# Reading a minibinder's interface with gamma-glutamylcyclotransferase

The surface this binder covers on a bacterial gamma-glutamylcyclotransferase runs from an exposed strand edge, across a glycine-rich loop and a helix, to a pocket ringed by basic side chains. The 73-residue binder lays its sheet against the strand and helix and reaches into the pocket with its tail.

Target sequence: MPANPLTFFNFAYGSNMSSARLRERVPSARVIGRAVLTGHQLVWHKVSKDGSGKCDVVATDAPRAVVHGVVYAIDQCQKAALDRAEGLGNGYSERRVDLEVNGEPLVATLYYATRTDSTLKPYSWYKAHVLAGAREHDLPATYRAAIEAIEATQDPDASRHTAQMKLVPQT

Starting binder: MKKPNTYLVFGKKKEGGYSLLIKVQTSENDYEAVEIDGLSEETYNALFKKYKDDPNYGVVEYEYDEKDVQLDV

Here is the predicted structure of the unmutated complex.
Amino acid sequence: MPANPLTFFNFAYGSNMSSARLRERVPSARVIGRAVLTGHQLVWHKVSKDGSGKCDVVATDAPRAVVHGVVYAIDQCQKAALDRAEGLGNGYSERRVDLEVNGEPLVATLYYATRTDSTLKPYSWYKAHVLAGAREHDLPATYRAAIEAIEATQDPDASRHTAQMKLVPQT
Amino acid sequence: MKKPNTYLVFGKKKEGGYSLLIKVQTSENDYEAVEIDGLSEETYNALFKKYKDDPNYGVVEYEYDEKDVQLDV
Repeated sequence: MPANPLTFFNFAYGSNMSSARLRERVPSARVIGRAVLTGHQLVWHKVSKDGSGKCDVVATDAPRAVVHGVVYAIDQCQKAALDRAEGLGNGYSERRVDLEVNGEPLVATLYYATRTDSTLKPYSWYKAHVLAGAREHDLPATYRAAIEAIEATQDPDASRHTAQMKLVPQT
Repeated sequence: MKKPNTYLVFGKKKEGGYSLLIKVQTSENDYEAVEIDGLSEETYNALFKKYKDDPNYGVVEYEYDEKDVQLDV
């Protein structure tokens, strides 16, 4: 499924799986459907300026390793806004991947980490946004359970924690 | 038409300030990027003028609110 010349496909695998969160960044975002990035695993090791780890996808030979996510169609004119919000050039770069949604092949962009630290853990509010997106799109129960099991830490900035938790869609 | 290998994304912050995001295609499907923040208005304008009509570059200008930059996916 090719994107039309006025749109692009983005594969969201972190907090941007939540449509409420993604649309605050890029209002034109429209859900295409779920997709699976094979041969990769979800890792929470991207260095964030807030002191936490954020999501990344890492290639692996581990059997059955996949990253579940959501493909969105986004207006091309909003690509720069998404790049800025995601931190392209600030520890993320981008890659095009071949995915399948509802049996239809497409090419989507994703962001991957270029600055990582394996000792980092996500803040609990970031993990909450990722879980909200996984629930919204009915990702497999075993995958959601694996996300729930990831150790998270409390953000030492209490006002940021409170503000972010208010933004998490229904639980 | 030949697509440029390098994109220059000129950013004006609504709160004041200027940045440049440089995105370079490093393989068929891979792009590497770096942001230069804290540009003076003079430097920003000079770079934009120099590159906006250069066919070797993809040039985009974008105004944004820095509070919307969350640096997470």

Every structure and outcome here reflects a prediction model's view of the interface, not a laboratory measurement. Each mutant is built on the best design so far, called the baseline, and compared with it.

## 1. Y31→F and L71→D

Binder Y31 pairs with the target strand at E94 and hydrogen-bonds to R96, while the tail's L71 rests against target K49, G87 and N90. In the model, do Y31→F and L71→D tighten or loosen the complex?

Result: They tighten the modelled complex, and both are kept. F31 preserves the strand pairing, and D71 gains a salt bridge to target K46 and hydrogen bonds to S48 and the K49 backbone. An acid plausibly suits this basic rim, though neither substitution is tested alone.

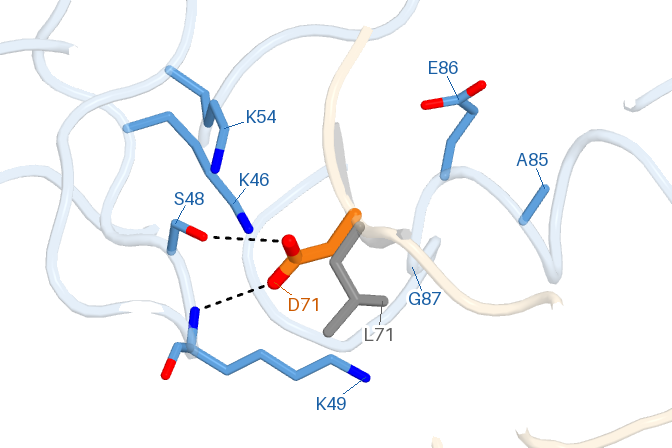
L71→D near target K46, S48 and K49, with the old side chain gray, the new one orange and target residues blue. In every panel, a dashed line is a polar contact in that particular model; the description keeps to bonds found in a majority of the models.

## 2. F31→R and E35→Y

Binder F31 lies against target E94 and R96; binder E35 forms a salt bridge with target R84 and a hydrogen bond with N90. If we introduce F31→R and E35→Y, should we expect improvement?

Result: No, expect no meaningful change, so the baseline stays. R31 pairs with target E94's charge but loses the backbone pairing there, while Y35 leans on target R84, G89 and N90. Gains and losses may cancel.

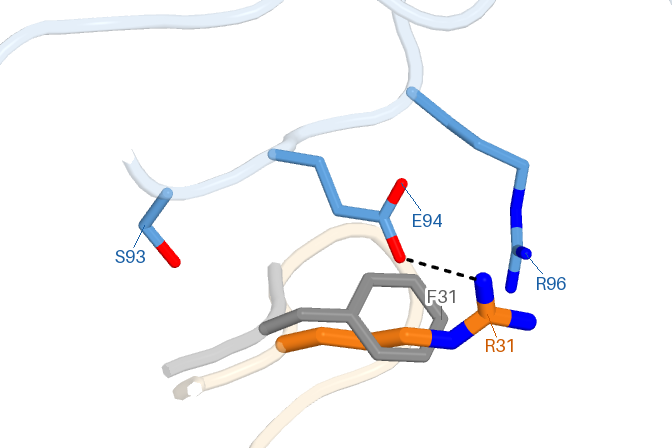
F31→R beside target S93, E94 and R96.

## 3. E35→L

Binder E35 still has its polar links to target R84 and N90. Would you expect E35→L to help the binder engage?

Result: Yes, it is predicted to help, and L35 joins the baseline. Leucine nestles against target R84, G89 and N90, while binder D37 and E66 form salt bridges with R84 and binder Y64 hydrogen-bonds to it. A nonpolar residue may work here because other acids can satisfy the arginine.

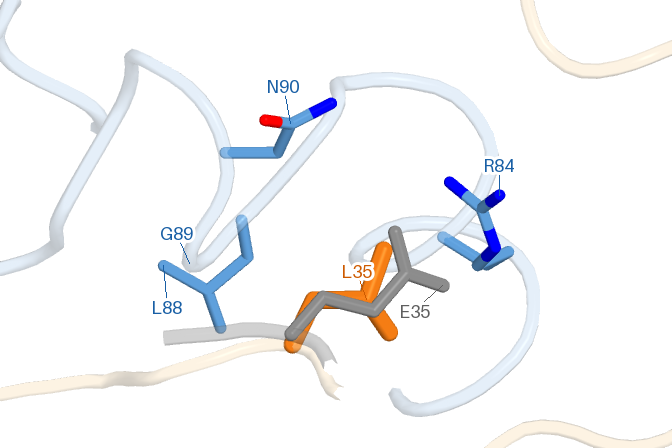
E35→L among target R84, L88, G89 and N90.

## 4. K67→E

Binder K67 sits in a loop and makes no lasting contact with the target. Would you expect K67→E to loosen the binder's hold?

Result: Yes, the predicted hold loosens greatly, and lysine stays. E67 finds no steady partner either. Binder L35 slips off target R84, but the contacts do not explain so large a decline.

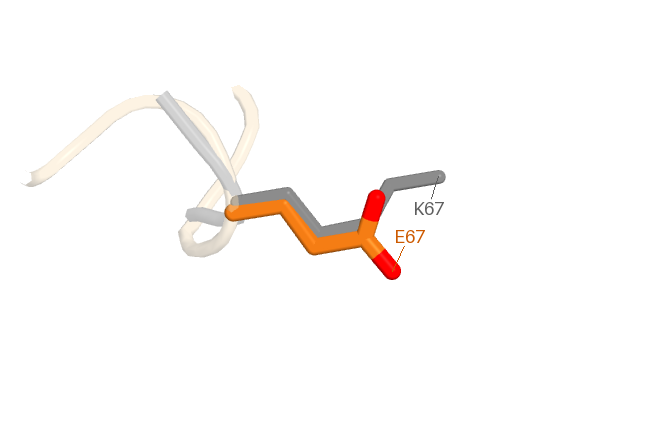
K67→E, with no target residue close enough to draw.

## 5. E66→W

In the same binder loop, E66 forms a salt bridge with target R84. Does E66→W compromise recognition of the target?

Result: Yes, predicted recognition suffers, and the mutant is set aside. W66 lies against R84, while binder Y62 loses contact with target A81 and R84. The ring seems a poor trade for a complementary charge.

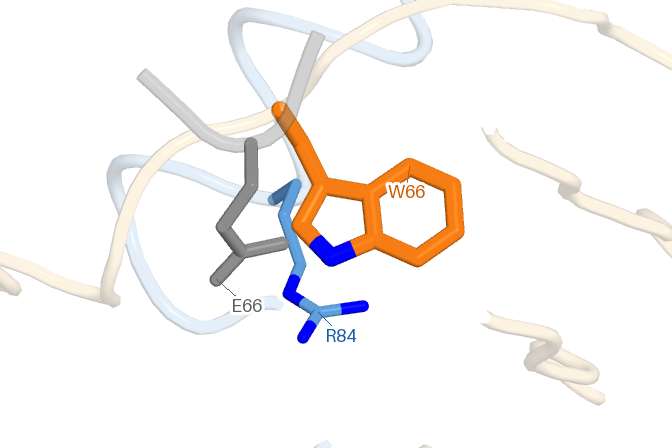
E66→W beside target R84, with the old binder laid onto the new pose.

## 6. Q25→W

On the binder's second strand, Q25 only grazes target R96. In the model, does Q25→W tighten or loosen the complex?

Result: It loosens the modelled complex sharply, so Q25 remains. W25 settles against target R96, and binder F31 loses its own contact there. The bulky ring may displace a more useful interaction.

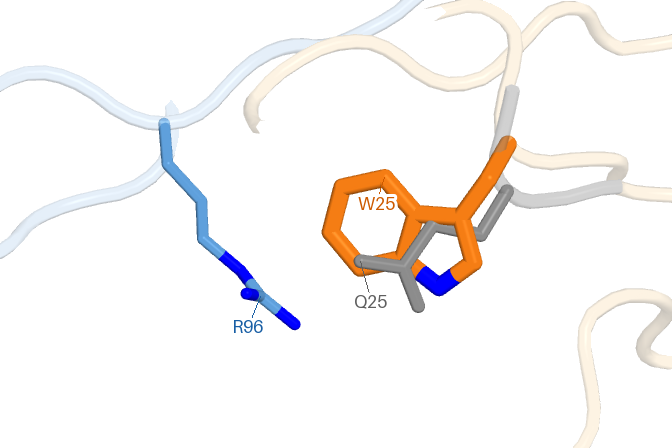
Q25→W beside target R96.

## 7. L21→D

Also on the binder's second strand, L21 meets target L88. If we introduce L21→D, should we expect the binder to improve?

Result: No, expect a steep decline; L21 is retained. D21 forms a salt bridge with target R84, which loses its polar links to binder D37, Y64 and E66. One new charge pair probably cannot repay the loss of both that network and a hydrophobic contact.

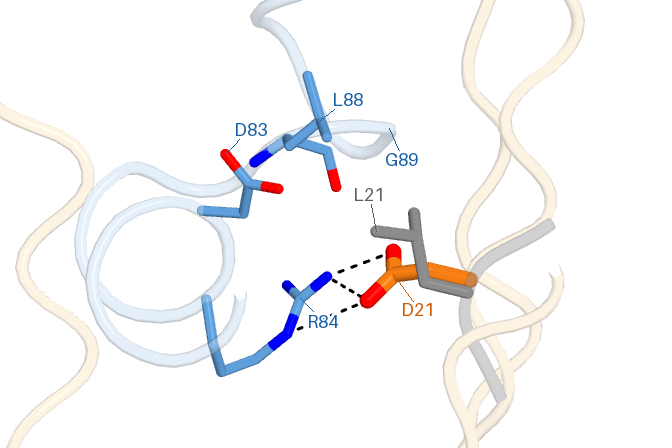
L21→D near target D83, R84, L88 and G89.

## 8. Q25→L

Return to binder Q25, at the fringe of target R96. Would you expect Q25→L to help engagement?

Result: No, it is predicted to hinder engagement, and the baseline stands. L25 scarcely reaches R96 either, and some hydrogen bonds in the binder's distant tail are lost. The local contacts offer no clear explanation.

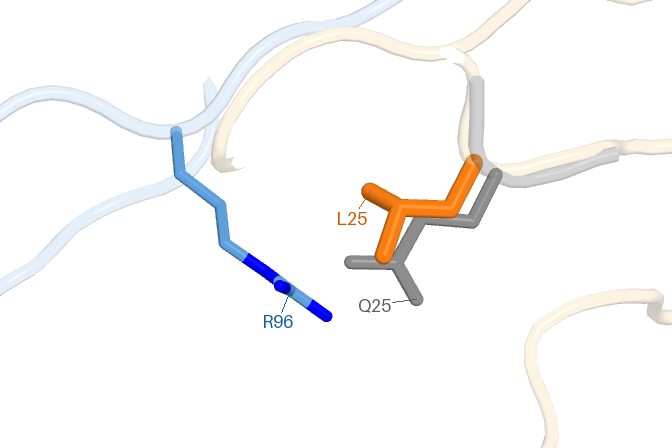
Q25→L beside target R96.

## 9. D30→P

On the binder's third strand, D30 rests against target R95. Would you expect D30→P to loosen the hold or firm it up?

Result: The computed hold loosens, so proline is dropped. P30 touches target R95 and Y112, but binder N29 loses its backbone hydrogen bond to target R96. Proline's constrained backbone likely distorts the strand pairing.

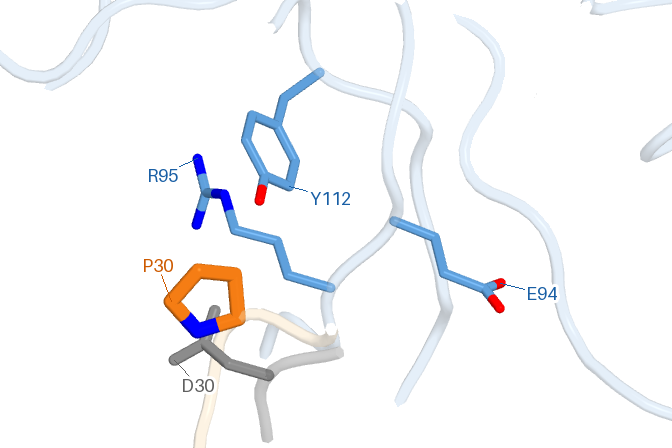
D30→P near target E94, R95 and Y112.

## 10. V69→L

At the base of the binder's tail, V69 now contacts target R84. Does V69→L compromise recognition?

Result: No, predicted recognition is essentially unaffected, and valine stays. L69 also touches R84, although binder Y64 and E66 lose their polar links to it. The position seems to tolerate either aliphatic side chain.

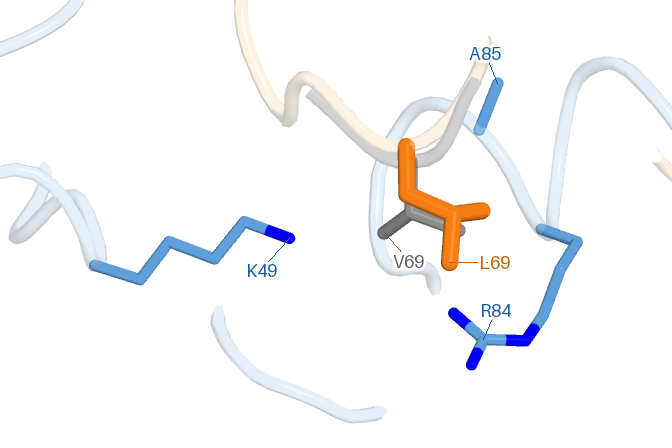
V69→L near target K49, R84 and A85.

## 11. V9→S

On the binder's first strand, V9 lightly brushes target A80. In the model, does V9→S tighten or loosen the complex?

Result: It tightens the modelled complex, and S9 is carried forward. Serine makes equally little contact with A80. Binder D30 gains a salt bridge to target R95, but nothing at the substituted site accounts for the improvement.

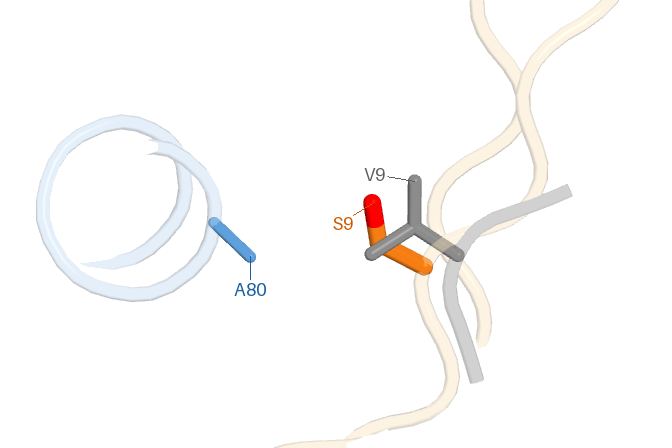
V9→S beside target A80.

## 12. D30→W and V60→L

Binder D30 now pairs with target R95, while V60, on the binder's fourth strand, hardly reaches target A80. If we introduce D30→W and V60→L, should we expect improvement?

Result: No, expect little change; neither is kept. W30 covers target R95 and Y112, and L60 reaches target A80. The added packing may merely offset the lost salt bridge.

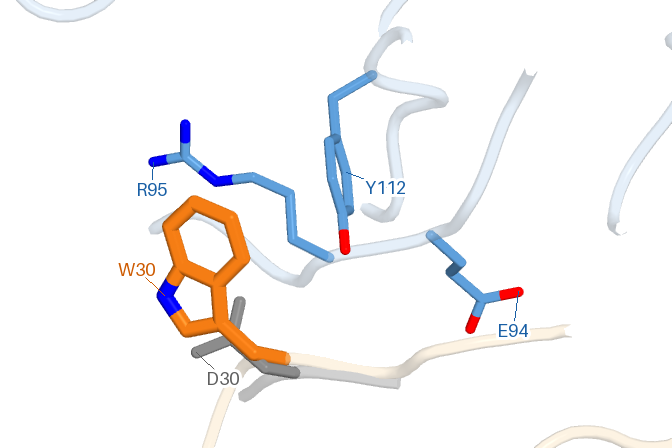
D30→W near target E94, R95 and Y112.

## 13. S19→F and E66→Q

On the binder's second strand, S19 skims target R84, the salt-bridge partner of binder E66. Would you expect S19→F and E66→Q to help engagement?

Result: No, they are predicted to hinder it severely, and both are discarded. F19 presses against R84, Q66 has no stable target contact, and binder Y62 comes away from R84. Crowding, the lost charge, or both could be responsible.

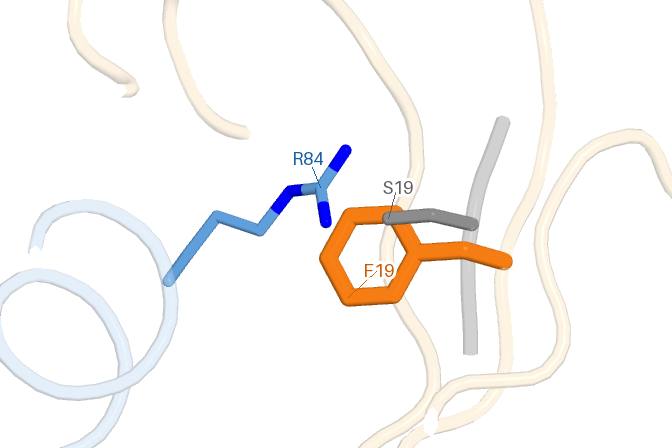
S19→F beside target R84.

## 14. Q25→V and Y62→K

Binder Q25 just reaches target R96, while Y62, on the binder's fourth strand, covers A80, A81 and R84 of the target helix. Would you expect Q25→V and Y62→K to loosen the hold or firm it up?

Result: The predicted hold loosens greatly, and the baseline is unchanged. V25 makes no lasting contact, and K62 touches only target A81. Lysine may suit this patch beside an arginine poorly, but the other replacements of Q25 also hurt, so either substitution could contribute.

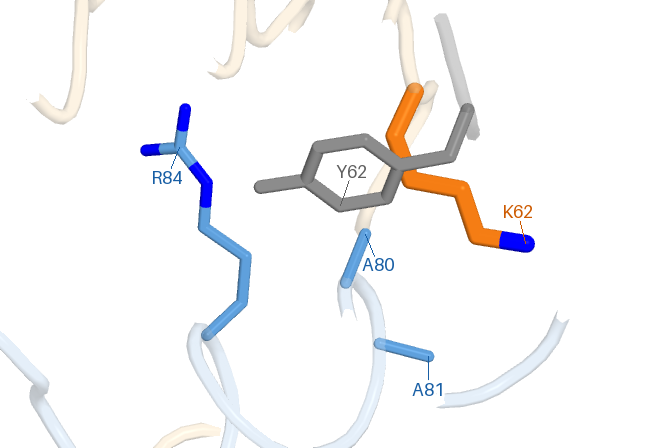
Y62→K against target A80, A81 and R84.

## 15. V34→T and Y62→L

On the binder's third strand, V34 grazes target G89, and binder Y62 still covers the target helix. Do V34→T and Y62→L compromise recognition?

Result: No, predicted recognition improves, and both are kept. T34 remains peripheral, while L62 preserves the contacts with target A80, A81 and R84. That arginine trades binder L35, D37 and V69 for hydrogen bonds with S19 and the S9 backbone. Leucine may fit the alanine patch well, but its share cannot be separated from threonine's.

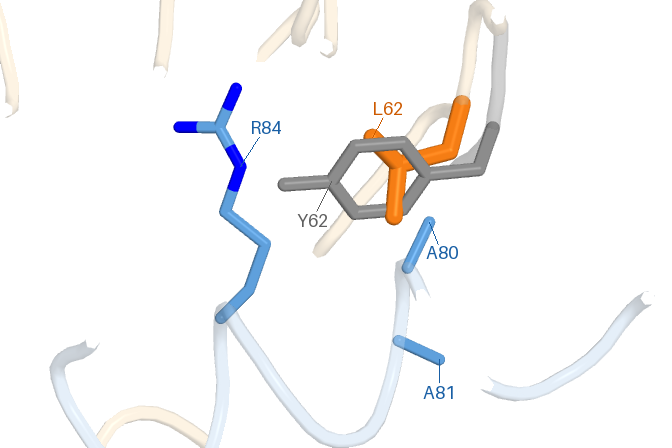
Y62→L against target A80, A81 and R84.

## What the target wants from a binder

Mutant 15 is the best overall, with predicted binding far better than the start's. It carries V9→S, Y31→F, V34→T, E35→L, Y62→L and L71→D.

Final binder: MKKPNTYLSFGKKKEGGYSLLIKVQTSENDFEATLIDGLSEETYNALFKKYKDDPNYGVVELEYDEKDVQDDV

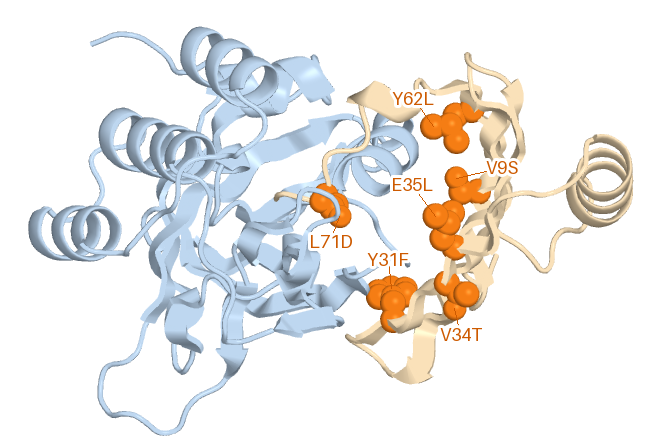
The final complex, with the target pale blue, the binder pale orange and side chains that differ from the start as orange spheres.

Along the strand edge, the predictions favor backbone pairing from binder N29 and F31 to target R96 and E94, with an aromatic ring at 31. Binder K23 and D30 add complementary charges for target E94 and R95. Across the middle they favor nonpolar side chains: binder L21 on target L88, binder L35 on target G89 and N90, and binder L62 on target A80 and A81. Target R84 takes polar partners, finally including binder S19 and Y64.

In the pocket, the favored design has an acidic tail, with D71 meeting target K46 and D72 meeting target R21 and R25. Binder V73 tucks among target Y13, C55, Y92 and Y111, although positions 72 and 73 are never varied.

The predictions argue against aspartate at binder position 21, proline at 30, tryptophan at 66 and hydrophobic replacements for Q25. They also prefer serine to valine at 9 and lysine to glutamate at 67, so even positions with little target contact deserve care.